# Designing a minibinder for a DUF4402 protein

The target is a DUF4402 domain-containing protein from Qipengyuania.

Target sequence: MQARWLLVLAGLAAGSHGVPAIAGGSAGASGIASATIVEPIALRSIDPLQFGVIAAARSGSGSITVDPQTGASTFSGSLAPACPHNASCFARPAQFGVTGEAGRRYRIDAPQVASAVRQEGGYATLPISAIRIWVGSGSAQDPRGLLDASGNDSFRVGGTLSVPAGTQPGIYQAELAVVVSYD

Starting binder: GKVRIRFYIGDAEIVIDADDVESFEYNESEDGNYVSFKIKYKEDGEIKYFLLPARVDDVEMEVEED

All structures and outcomes here come from model predictions, and none from experiment.

## Binder strand 4 and the contacts near target H85

Trial 1. Binder Y49 and L51 form backbone hydrogen bonds with target F75 and S73, respectively. Y49 also packs against target F75, A80 and P81, and L51 against F75 and F90, while binder K48 grazes F75 and S76. Would K48→Y/Y49→P/L51→A bind less well than the starting design, our first parent?

Result: Yes, far less well in the prediction, with no reliable pose. Proline lacks a backbone NH for strand pairing and alanine offers little packing surface, so either could contribute.

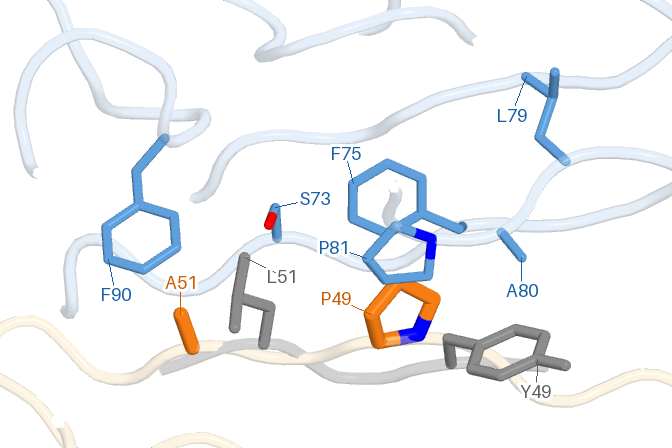
L51→A/Y49→P is overlaid on the parent's pose near target S73, F75 and P81, with old side chains gray, new ones orange and target residues blue. In every panel, a dashed line is a polar contact in that particular model; the text follows the consensus of the predictions, so the two can differ.

Trial 2. Binder Y34, in a loop, rests against target H85, A87 and F90; binder E43 makes no lasting contact. Does Y34→T/E43→K make the binder less effective?

Result: Yes, it is predicted to be far less effective, and cannot be placed with confidence. Threonine probably cannot cover the surface that the ring did, though the charge reversal at 43 may also matter.

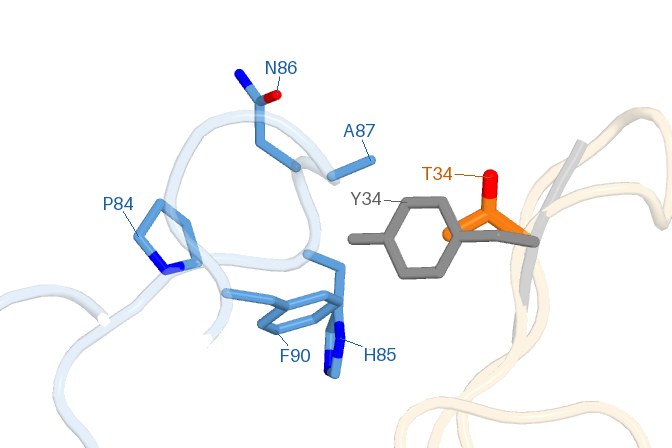
Y34→T is overlaid on the parent's pose beside target H85, A87 and F90.

Trial 3. Binder S36 brushes target H85 and F90, and binder Y41 brushes target T74. Is S36→V/Y41→S a gain, a loss or a wash?

Result: A large predicted loss, leaving the binding mode uncertain. Such light contacts do not explain it, although removing a tyrosine could unsettle the binder's own fold.

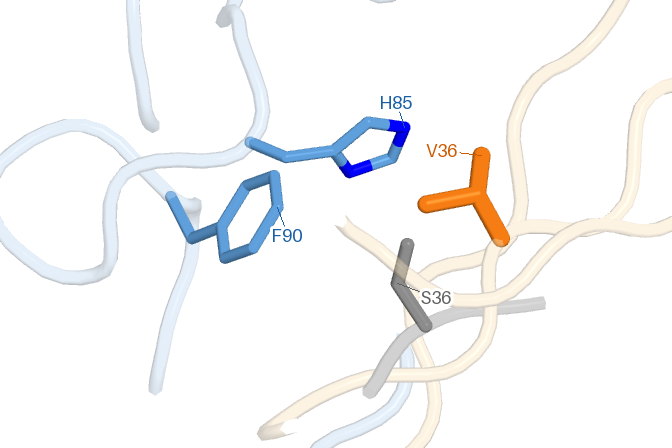
S36→V is overlaid on the parent's pose near target H85 and F90.

## Along the target from Q69 to F75

Trial 4. Binder F50 lies against target A72, while binder L51 pairs with target S73 and packs against F75 and F90. What is the expected effect of F50→Y/L51→I?

Result: It is expected to enhance binding, and becomes the parent. Y50 stays on target A72. I51 keeps the S73 backbone bond and the F75 contact but trades F90 for P81, and binder I9 now reaches target T70. Both mutations preserve side-chain character, and β-branched isoleucine suits a strand, so the gain may reflect an adjusted fit.

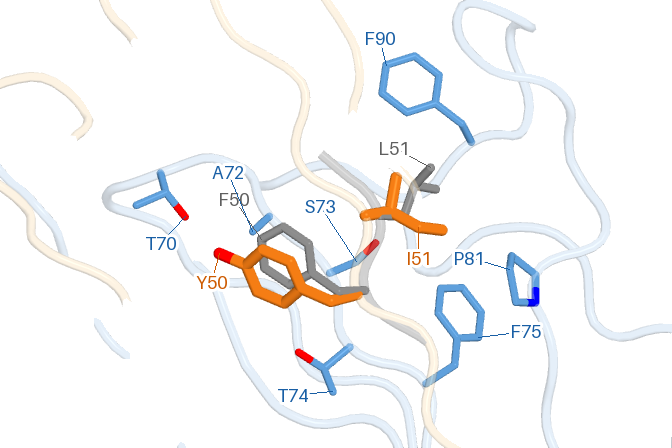
L51→I/F50→Y is shown with target A72, S73, F75, P81 and F90.

Trial 5. In this parent, binder I9 touches target T70 and binder Y50 covers target A72. Is I9→H/Y50→N likely to harm binding?

Result: Yes, severe harm is predicted, and no dependable pose emerges. Both positions become more polar, which plausibly suits the methyl groups of target T70 and A72 poorly.

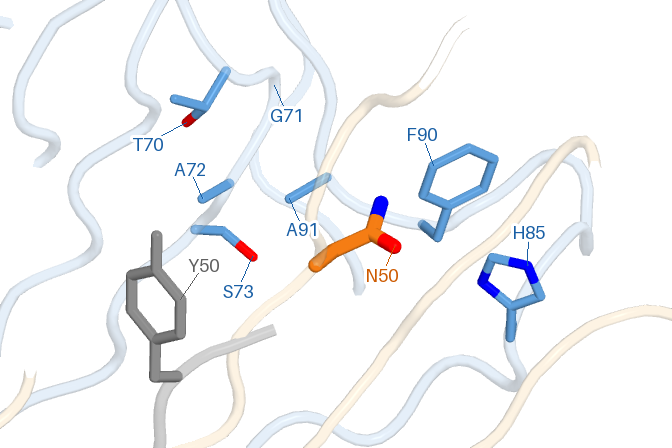
Y50→N is overlaid on the parent's pose near target T70, G71 and A72.

Trial 6. Binder I14 packs against target T70, and binder S36 now hydrogen-bonds to target H85. Would I14→L/S36→N bind less well than the parent?

Result: Yes, the model expects far weaker binding and settles on no clear pose. As in trial 3, a larger residue replaces S36, so space there may be tight, but neither trial changes that position alone.

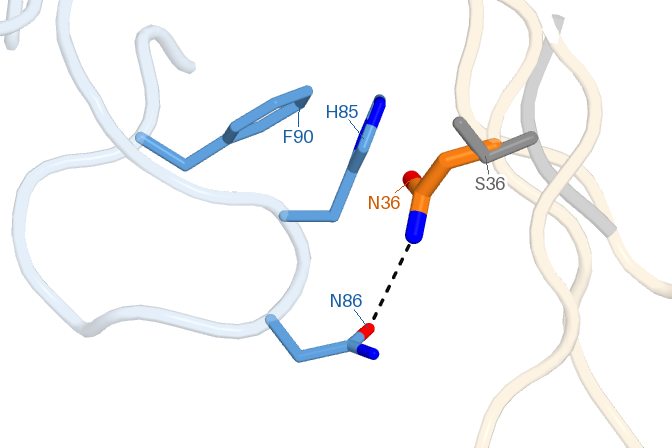
S36→N is shown with target H85, N86 and F90.

Trial 7. Binder K38, Y50 and P53 sit against target P81, A72 and G71, respectively. Does K38→I/Y50→F/P53→K make the binder less effective?

Result: Yes, much less effective by prediction, with no trustworthy pose. Phenylalanine already occupied position 50 in the starting design, making it an unlikely sole cause. A flexible, charged lysine may be a poor substitute for compact proline, though I38 is untested alone.

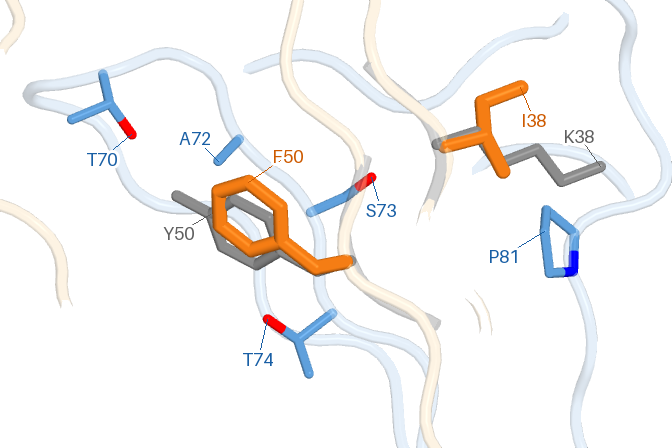
Y50→F/K38→I is overlaid on the parent's pose near target A72 and P81.

Trial 8. Binder A12 only skims target Q69, and binder P53 rests on target G71. Is A12→S/P53→Q a gain, a loss or a wash?

Result: A predicted loss. S12 hydrogen-bonds to target Q69, while Q53 leaves G71 to hydrogen-bond with target N86 and pack against F90. New hydrogen bonds need not pay off, since polar groups must shed water to form them. Losing proline's backbone restraint may also be costly.

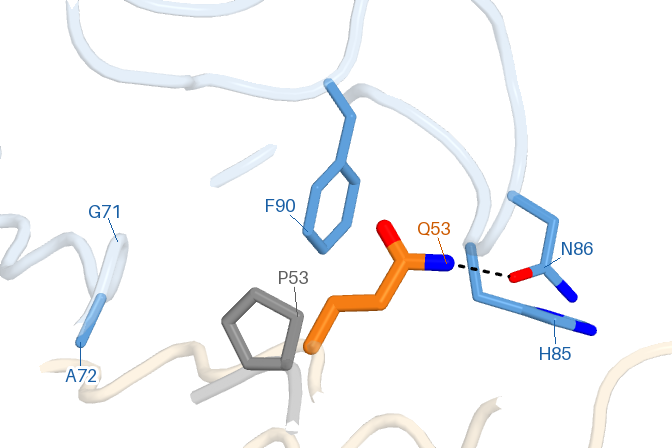
P53→Q is shown with target G71, N86 and F90.

Trial 9. Binder Y50 contacts target A72, binder L52 contacts target T70 and A72, and binder P53 contacts target G71. What is the expected effect of Y50→N/L52→V/P53→Q?

Result: Binding is expected to fall sharply, and the complex is not confidently modelled. Shrinking both residues over target A72 probably strips away nonpolar packing, on top of whatever the proline's removal costs.

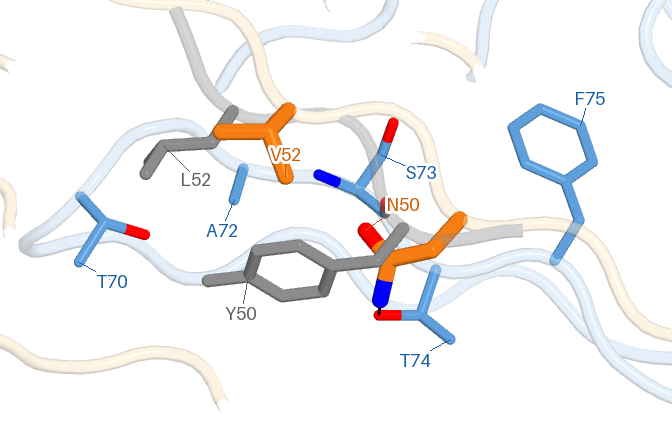
Y50→N/L52→V is shown with target T70, A72 and S73.

## Around target P81, P84 and H85

Trial 10. Neither binder N27 nor V35 holds a steady contact with the target in the current parent. Is N27→Y/V35→E likely to harm binding?

Result: No, it is predicted to help, and both mutations carry forward. Y27 packs against target P84, H85 and F90 and hydrogen-bonds to the H85 backbone, while E35 stays off the interface. Binder Y34 gains target F90, although binder I9 and L52 lose target T70 and A72, respectively. An aromatic ring among the target's rings is the likelier source of the gain, but an indirect role for E35 remains possible.

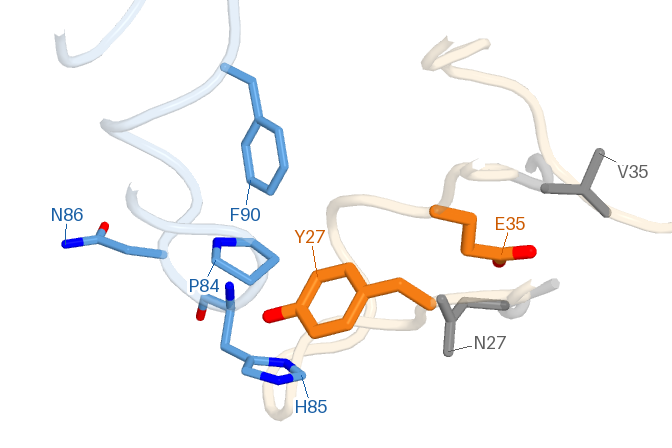
N27→Y/V35→E is shown with target P84, H85 and F90.

Trial 11. Binder I51 pairs with target S73 and packs against F75 and P81; binder P53 still meets target G71. Would I51→L/P53→L bind less well than the parent?

Result: Yes, far less well according to the model. L51 keeps the old contacts and adds target F90, and L53 moves to target A87 and F90. Binder S36 gains a hydrogen bond to target H85 and packing on F90, and binder L52 regains target A72. However, binder Y27 loses its bond to the H85 backbone and binder Y34 loses F90. The added contacts may come at the expense of better ones.

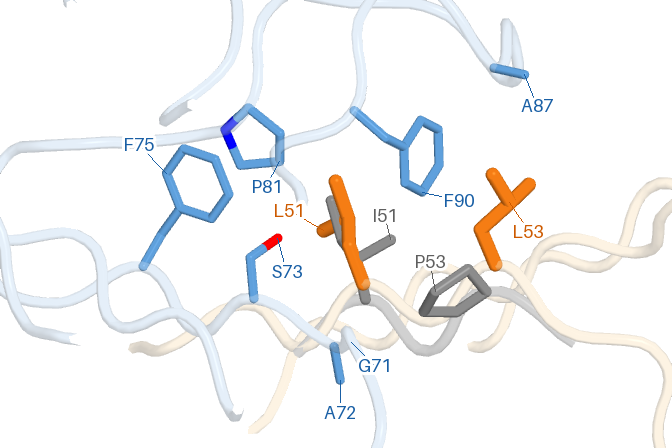
I51→L/P53→L is shown with target G71, S73, A87 and F90.

Trial 12. Binder K40 has no regular target partner, Y50 covers target A72, and I51 pairs with target S73 while touching F75 and P81. Does K40→Y/Y50→M/I51→P make the binder less effective?

Result: Yes, the predicted drop is large, and no convincing pose is found. As in trial 1, proline lands on a position that pairs with the target's backbone, probably disrupting the strand. The other mutations cannot be judged separately.

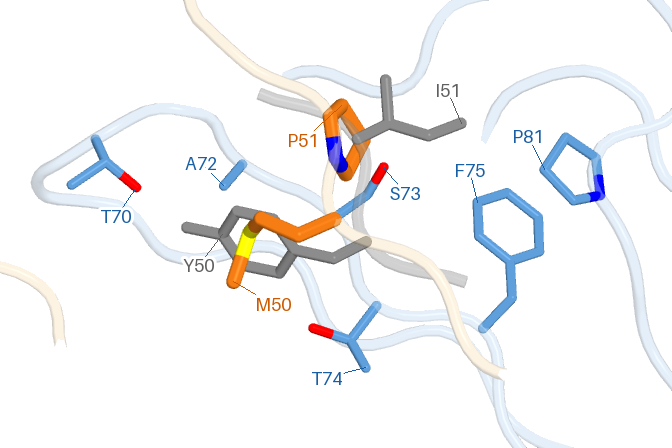
I51→P/Y50→M is overlaid on the parent's pose near target A72, S73 and F75.

Trial 13. Binder I9 now lacks a steady contact, and binder K38 only grazes target P81 and P84. Is I9→V/K38→I a gain, a loss or a wash?

Result: A predicted gain, giving a new parent. I38 packs against target P84, V9 remains off the interface, and binder E25 gains a hydrogen bond to target H85. A nonpolar side chain plausibly suits the proline ring better than lysine does. I38 also appeared in trial 7, which points more suspicion there at K53.

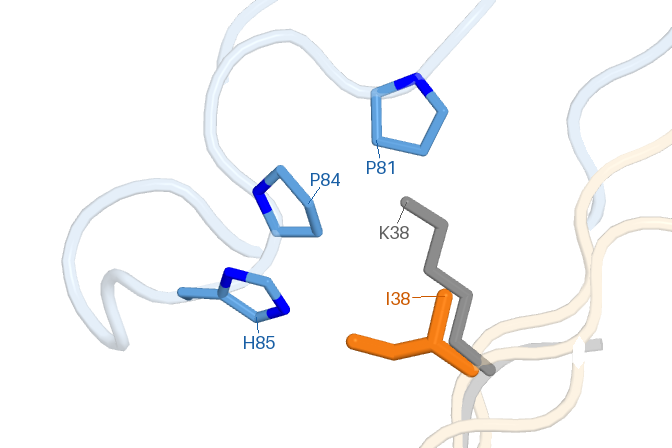
K38→I is shown with target P81, P84 and H85.

## Binder strand 4 and its neighbouring strands

Trial 14. Binder I51 pairs with target S73 and touches P81, while binder P53 lies against target G71 and A72. What is the expected effect of I51→L/P53→K?

Result: It is expected to diminish binding greatly. The pose shifts: L51 keeps the S73 bond and contacts target F75, P81 and F90, but K53 only brushes target A87 and F90. Binder Y27 again loses its bond to the target H85 backbone, and binder Y34 loses F90. Lysine, glutamine and leucine at 53 have all accompanied losses, suggesting that proline helps seat the binder.

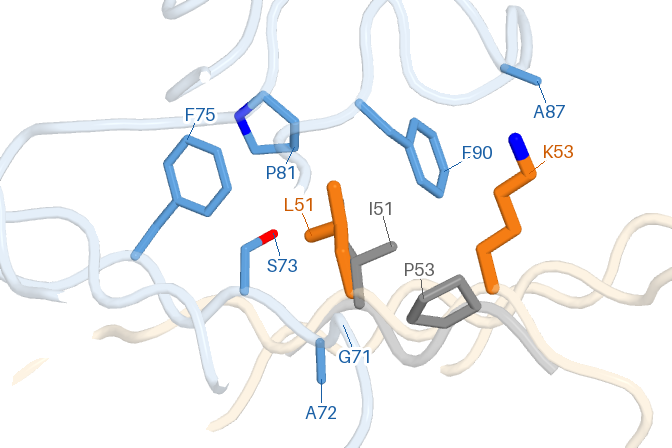
I51→L/P53→K is shown with target G71, A72, S73 and F90.

Trial 15. Binder I38 packs against target P84. Binder Y49 pairs with the backbone of target F75 and packs against F75, A80 and P81. Is I38→T/Y49→F likely to harm binding?

Result: Yes, it is predicted to be harmful. F49 retains the tyrosine's contacts, whereas T38 no longer holds on to the target. The smaller, more polar threonine is the likelier cause, though the missing hydroxyl at 49 could contribute.

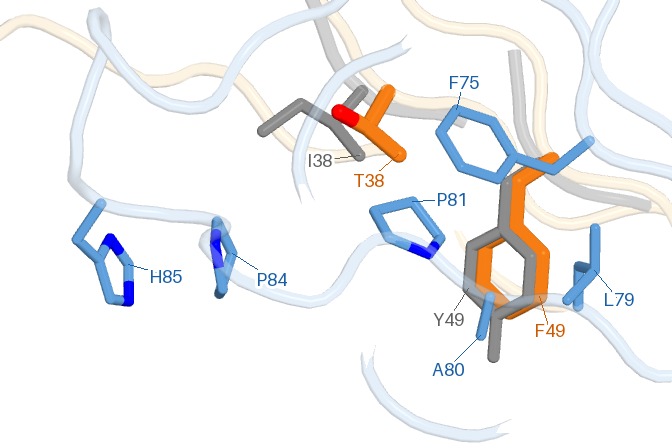
Y49→F/I38→T is shown with target F75, A80, P81 and P84.

Trial 16. Binder I38 touches target P84, binder Y50 touches target A72, and binder I51 pairs with target S73 and touches P81. Would I38→L/Y50→F/I51→L bind less well than the parent?

Result: No, it is predicted to bind better, and becomes the parent. L38 and F50 keep their partners, and L51 keeps the S73 bond while switching to target F90. Binder Y34 leaves F90, packs against target H85 and N86, and hydrogen-bonds to the H85 backbone as binder Y27 stops doing so. The benefit may lie in this joint repacking. L51 works here with P53 intact, suggesting that position 53 drove the losses in trials 11 and 14.

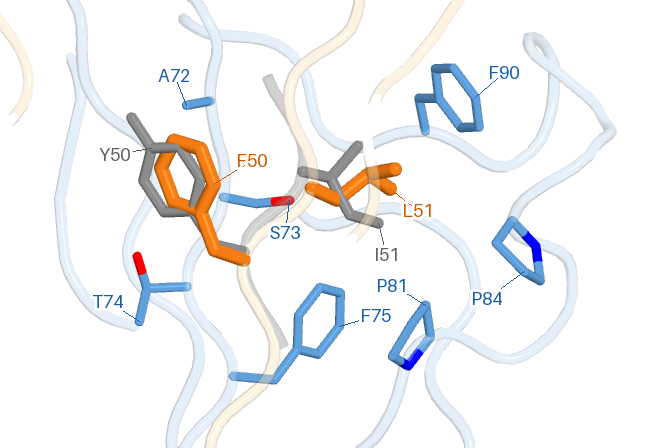
I51→L/Y50→F is shown with target A72, S73, P81 and F90.

Trial 17. Binder Y27 packs against target H85, and binder I47 lightly touches target F75, S76 and G77. Does Y27→Q/I47→F make the binder less effective?

Result: Yes, it is predicted to be less effective. F47 remains peripheral. Q27 packs against and hydrogen-bonds to target H85, but binder E25 and Y34 lose their packing there, and Y34 its bond to the H85 backbone. The ring at 27 may help organize its neighbours.

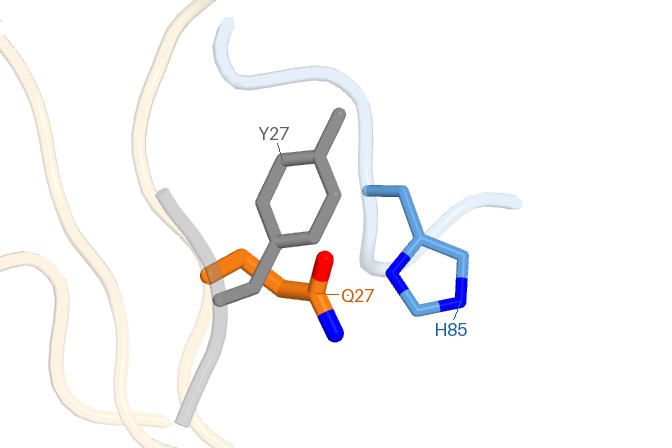
Y27→Q is shown with target H85.

## What this target wants from a binder

The best design comes from trial 16. It has a confidently modelled interface and is predicted to bind far better than the start. Positions 50 and 51 have returned to their original residues, leaving I9→V/N27→Y/V35→E/K38→L as the net change.

Final binder: GKVRIRFYVGDAEIVIDADDVESFEYYESEDGNYESFLIKYKEDGEIKYFLLPARVDDVEMEVEED

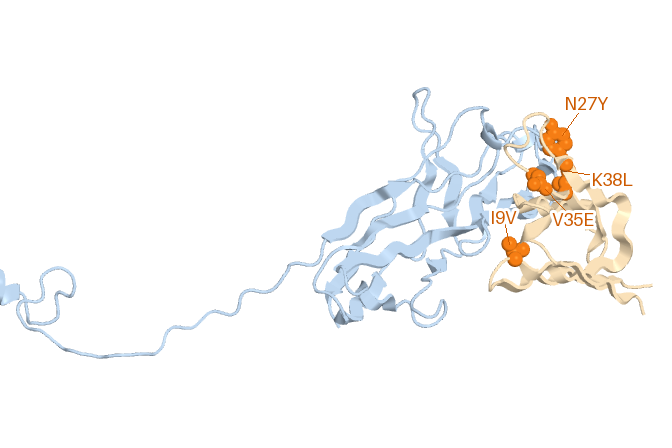
The final complex shows the target in pale blue and the binder in pale orange, with side chains that differ from the start as orange spheres.

The predictions favor an intact strand pairing, with binder positions 49 and 51 bonded to the backbone of target F75 and S73. They favor tyrosine at 49 against target F75, A80 and P81, and leucine or isoleucine at 51, depending on its neighbours. Target A72 is best covered by phenylalanine or tyrosine at binder 50 and leucine at 52. Binder P53 stays against target G71 and F90, and binder I14 against target T70.

Around target H85, the predictions favor tyrosines at binder 27 and 34, supported by a hydrogen bond from binder E25. They also favor a small serine at binder 36, beside target F90, and leucine or isoleucine at 38, against target P84.

They disfavor proline at binder 49 or 51, replacing P53, enlarging S36, and small or polar substitutes at 27, 34, 38 and 50. Because every trial combines mutations, these preferences are inferred from patterns across variants.